User: Here is the target, restriction endonuclease subunit S from Pseudomonadota, possibly just one domain: MKVVKVSSLFGVHYGSNLELNRLLPDPTGINFVSRTANNNGVSAKVQRIPGLAPIKAGVLTVAGGGSVLETFVQPEPFYSGRDLYYLDPKTEMTLQQKLYYCMCIRKNKYRFNYGRQANRTLKDLLIPDLNEIPTWLDSAFSQVVEDWTQTLTHFPTVSVAKA

Here is the starting minibinder: QNPTKDETMVITLALTTLVSKIINRVPGDPRETAEKLDSLLTSFNEYLLGVDEDDLDQEYTDKVERQIGEDIAFFKSKQ

The predicted pose of the binder on its target:
């Protein structure tokens, strides 16, 4: 299997580095992503901050500490707390391809015990090249997600099966 | 063919992404939200029935199911 660095397939960026306790809660506002493994990494919703654009939807978030290498696809724009990174695909990727890479990155958790931070090595982690993405990804995803897509097709949101 | 551990992880991550979409957007009718989450959890549980124990991260899967169950209960309480 051919492998490449994370930085070969993704732009690697540090998140917003905000302190949640200084932000105003807003149930209709912007998702706040933290280093938690819970709720796809989302720990709150907050009022939009004037002069600070949220990080765009469709990126992968990676915890650099706490629940290290917890990796999620963010379907909505977000702000983030400390020690959170995001990966922005350099080429178009489908949702299933993004989720596949979330799994690949999570497999490196054993390399990042307490006292090691992912922020210095994330860009250099080895992941499969785009040409090595397994064909089962499309079939497994189709069998389960077809039912889920039918349930969710009326949400005014990013497509579940983004092409 | 039986799902592999990698396959089941990707499906579980897909579930958490979709749940996040439903919950963390501007909410609509709490009853509709609870019904959609319940439908997703039911479908996921049906998928898991076909998965060999050795191909499943049981601790992570149980955590995700528990979290969705708590979300369902929360939205039902808002009715």

Where does it sit?

Model: Its first helix lies along a largely hydrophobic target surface including Leu99, Met103, Phe141 and Trp148, and its second helix also meets Trp148. All structures and outcomes here are computed, with no affinity measured.

User: In the binder's first helix, Met9 rests against target Met103. Is M9E predicted to bind worse than the starting design?

Model: No, it is about equivalent. Glu9 keeps that contact and adds a salt bridge to target Arg106, with no evident benefit. The running best stays.

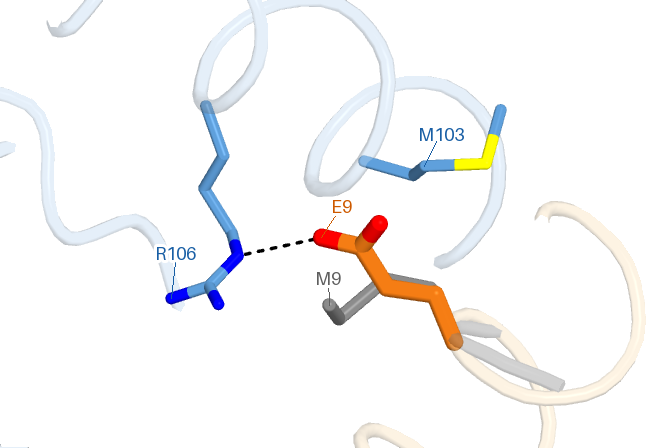
M9E beside target Met103 and Arg106, with the old side chain gray, the new one orange and target residues blue. Each close-up shows one of several predicted models, with close polar atoms joined by dashes; a bond that most other predictions lack is treated as absent in the text.

User: Binder Val10 touches target Leu99, Met103 and Phe141, while binder Ile22 touches target Leu152 and Phe155. Do V10M and I22V together leave predicted binding unchanged?

Model: No, it drops sharply, with no reliable placement. Methionine might crowd its site or valine underfill its own, but either edit could be responsible.

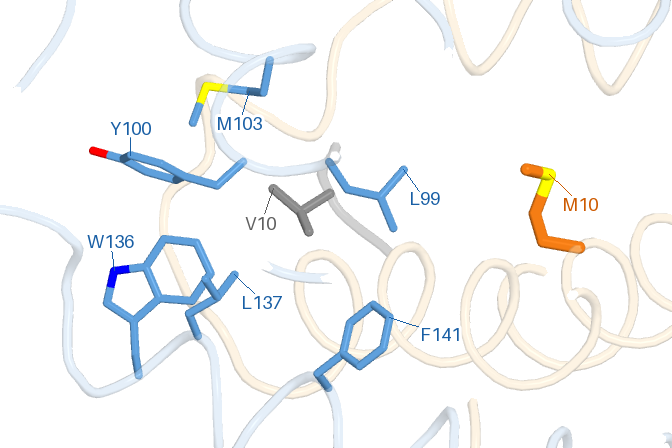
V10M overlaid on the earlier pose, near target Leu99, Met103 and Phe141.

User: Binder Leu18 lies against target Trp148 and Leu152. Where does L18Q stand in predicted binding?

Model: Far behind the running best, without a convincing pose. A polar amide probably suits these greasy neighbours poorly.

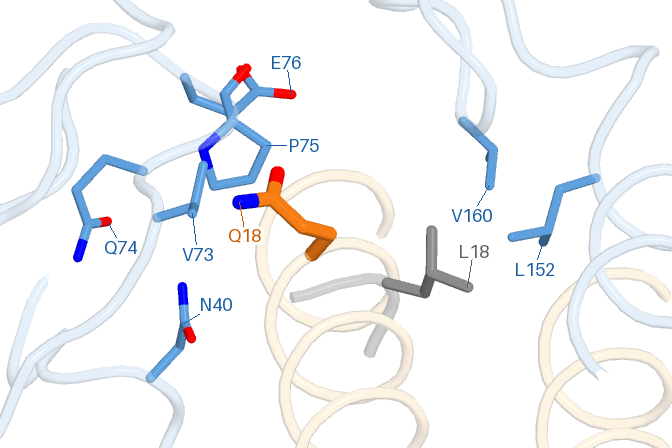
L18Q overlaid on the earlier pose, near target Pro75 and Leu152.

User: Binder Glu7 leans on target Trp136 and Ala140. Is E7D expected to bind worse?

Model: Yes, much worse, and its position is uncertain. Aspartate keeps the charge but is one carbon shorter, so reach may matter.

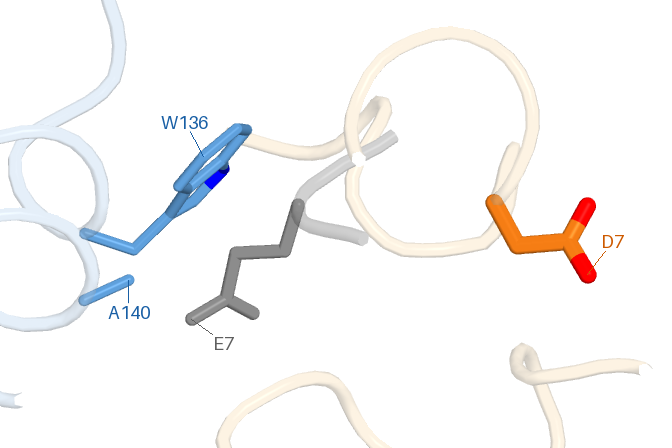
E7D overlaid on the earlier pose, beside target Trp136 and Ala140.

User: At the same spot, does E7R leave predicted binding unchanged?

Model: Yes, essentially, so it is not kept. Arg7 touches both target residues, although binder Lys36 loses target Thr151. Tolerating a reversed charge suggests that the side chain's long stem matters more than its tip.

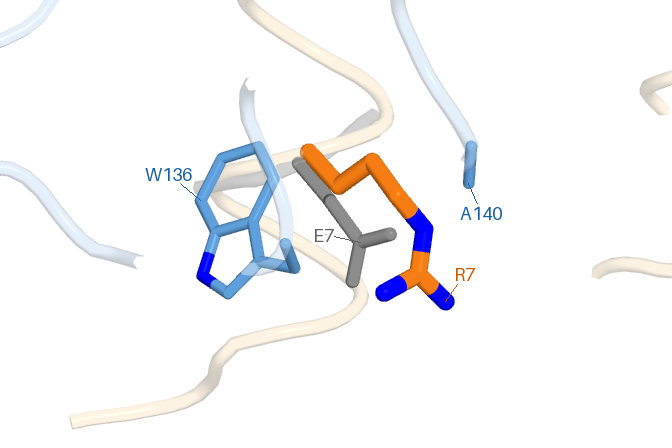
E7R beside target Trp136 and Ala140.

User: Where does E7V stand when paired with P27L, at a binder loop proline that only grazes the target?

Model: Far behind in predicted binding, with no dependable pose. Short, branched valine fits the reach explanation, but losing proline could also disturb the loop.

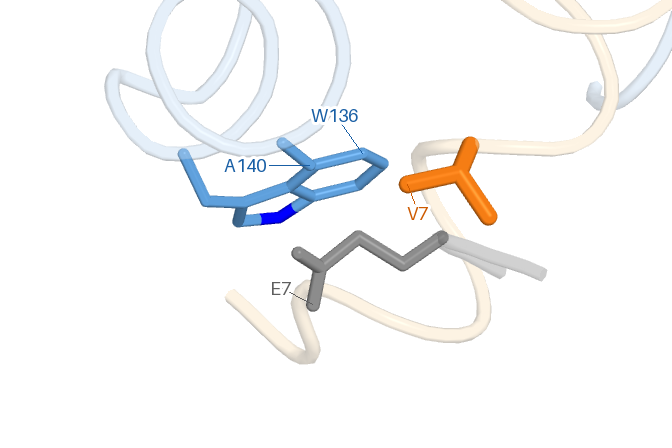
E7V overlaid on the earlier pose, beside target Trp136 and Ala140.

User: Ser39, in the binder's second helix, just brushes target Thr151. Is S39N predicted to bind worse?

Model: Yes, far worse, and it finds no clear placement. So faint a contact does not explain the drop.

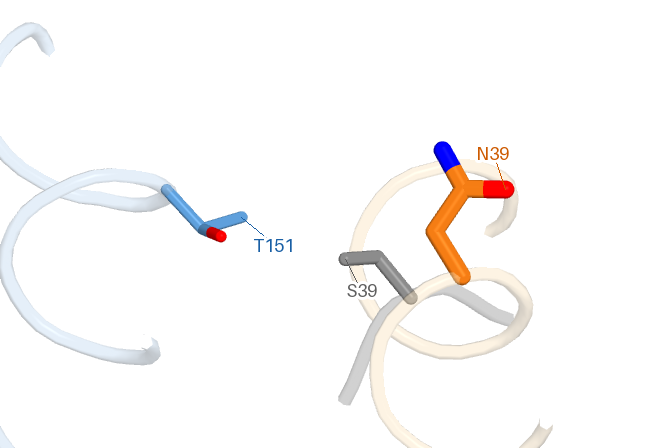
S39N overlaid on the earlier pose, near target Thr151.

User: Asp71, in the binder's third helix, has no consistent target contact. Does D71N leave predicted binding unchanged?

Model: No, it goes up, and this mutant becomes the running best. Asn71 hydrogen-bonds to target Asn39, and binder Gln67 bonds to that residue's backbone, while binder Lys36 loses its bond to target Thr151. A neutral amide, able to donate hydrogen bonds, may suit this polar loop better than a carboxylate.

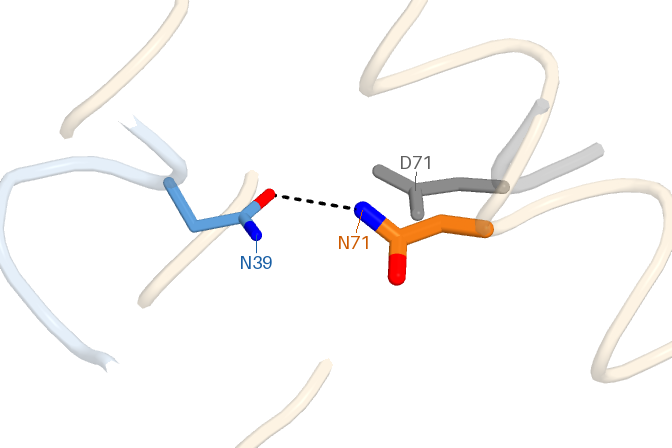
D71N beside target Asn39.

User: Binder Glu7 now touches only target Trp136. Where does E7M stand relative to the new running best?

Model: Level in predicted binding, so Glu7 stays. Met7 reaches target Trp136 and Ala140, again suggesting that a long side chain suffices, whatever its charge.

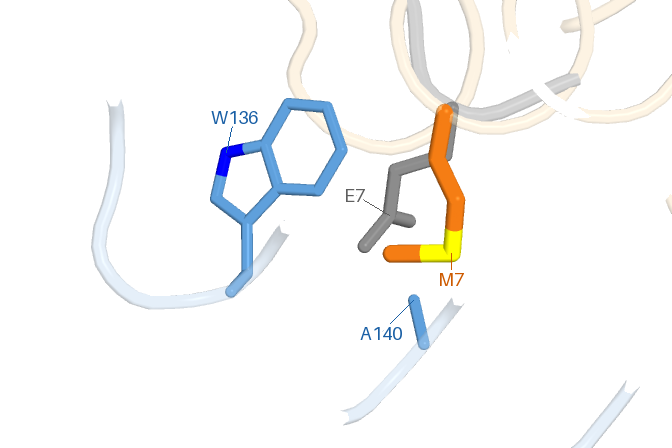
E7M beside target Trp136 and Ala140.

User: Binder Ala14 touches target Phe141, and Tyr60 in the binder's third helix touches target Arg106. Is the mutant with A14L and Y60F expected to bind worse?

Model: No, it is better, and both edits join D71N in the running best. Leu14 contacts target Leu99, Phe141 and Trp148, while Phe60 keeps Arg106 and adds target Phe72. Binder Ser43 loses its hydrogen bond to Trp148. Fuller hydrophobic packing is the likely benefit, though neither edit can be credited alone.

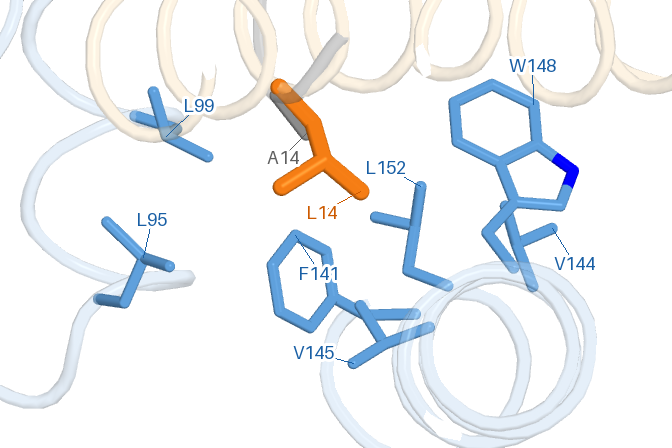
A14L among target Leu99, Phe141, Val144 and Trp148.

User: Binder Val10 now rests on target Leu99 and Met103, and Glu46 in the binder's second helix has no regular partner. Do V10Y and E46Y leave predicted binding unchanged?

Model: No, it falls steeply. Tyr10 meets target Gln96, Leu99, Trp136 and Leu137, but the binder shifts, and both Tyr10 and binder Leu13 lose Met103. Tyr46 finds no lasting contact. The ring at position 10 may be too bulky, although that edit is not isolated.

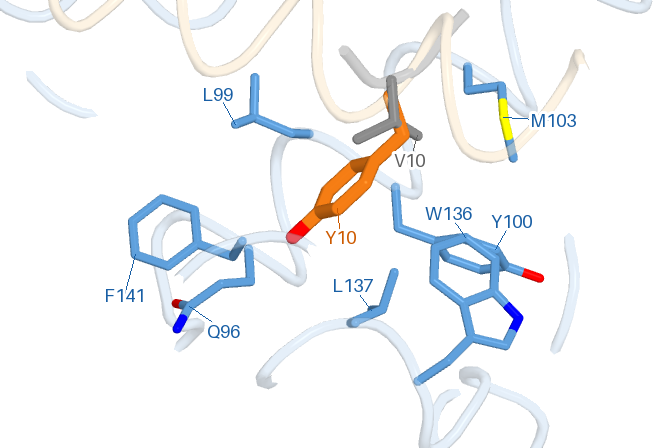
V10Y among target Gln96, Leu99, Met103 and Trp136.

User: In the running best, binder Asn71 only skims target Asn39. Where does N71L stand?

Model: Behind in predicted binding. Leu71 also skims Asn39, so the contacts explain little. Given that asparagine beats aspartate too, this position may prefer a neutral polar group.

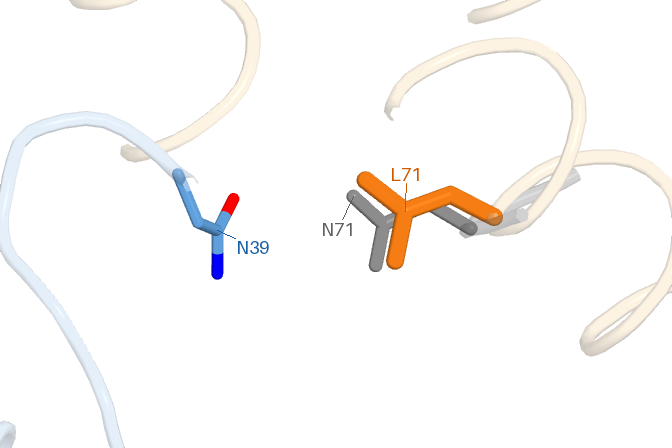
N71L beside target Asn39.

User: Binder Leu13 nestles against target Phe72, Cys102, Met103 and Arg106. Is L13Q predicted to bind worse?

Model: Yes, it is worse. Gln13 hydrogen-bonds to target Arg106 and the Leu99 backbone and keeps Cys102 and Met103, but both it and binder Phe60 lose Phe72. The new bonds apparently cannot repay the lost hydrophobic packing.

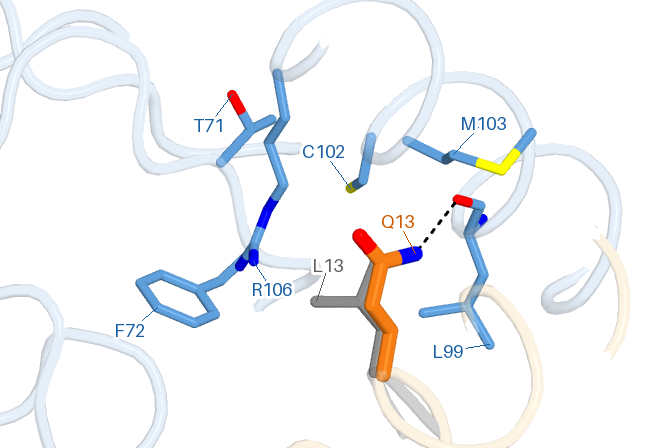
L13Q among target Phe72, Leu99, Cys102, Met103 and Arg106.

User: Binder Val10 still lies on target Leu99 and Met103, and Lys63 in the binder's third helix grazes target Ala37 and Asn38. Do V10W and K63V leave predicted binding unchanged?

Model: No, it drops heavily, with no trustworthy pose. Methionine, tyrosine and tryptophan at position 10 all accompany large losses, suggesting limited room, though each comes with another edit.

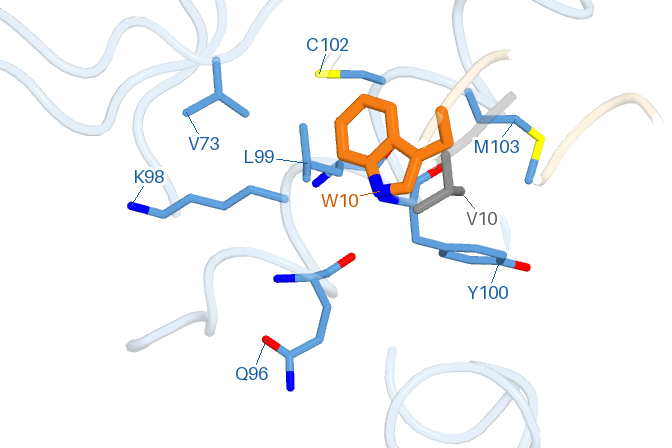
V10W overlaid on the earlier pose, near target Leu99, Tyr100 and Met103.

User: Binder Ile22 touches target Leu152, and Phe44 in the binder's second helix touches target Trp148. Where does I22V with F44I stand?

Model: Far behind in predicted binding. Val22 keeps Leu152, whereas Ile44 has no stable target contact. Losing aromatic packing on Trp148 is a plausible cause, but I22V appears in two poor mutants and remains suspect.

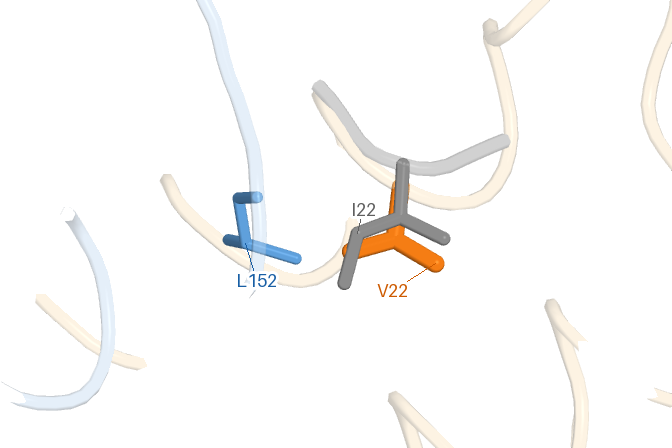
I22V beside target Leu152.

User: Which design is best overall?

Model: The one carrying A14L, Y60F and D71N, predicted to bind far better than the start, with a confidently modelled interface: QNPTKDETMVITLLLTTLVSKIINRVPGDPRETAEKLDSLLTSFNEYLLGVDEDDLDQEFTDKVERQIGENIAFFKSKQ

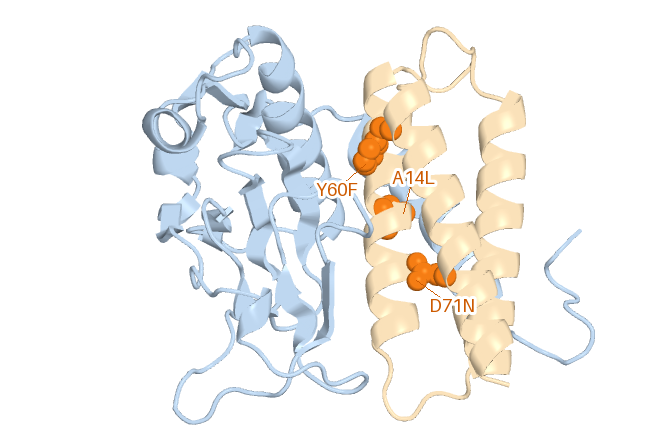
The final complex, with the target pale blue, the binder pale orange and the changed side chains as orange spheres.

User: What does this target want from a binder?

Model: The predictions favor a hydrophobic face on the binder's first helix: leucine at 13 against target Phe72 and Met103, leucine at 18 against target Trp148, and probably compact valine at 10 and isoleucine at 22. They also favor binder Leu14 and Phe60 as a pair, and probably an aromatic at 44 against Trp148.

At the edges, they favor a long side chain at binder position 7 and a neutral amide at 71, while 9 accepts methionine or glutamate. They argue against glutamine at 13 or 18, aspartate at 7, asparagine at 39, leucine at 71 and, less certainly, bulk at 10.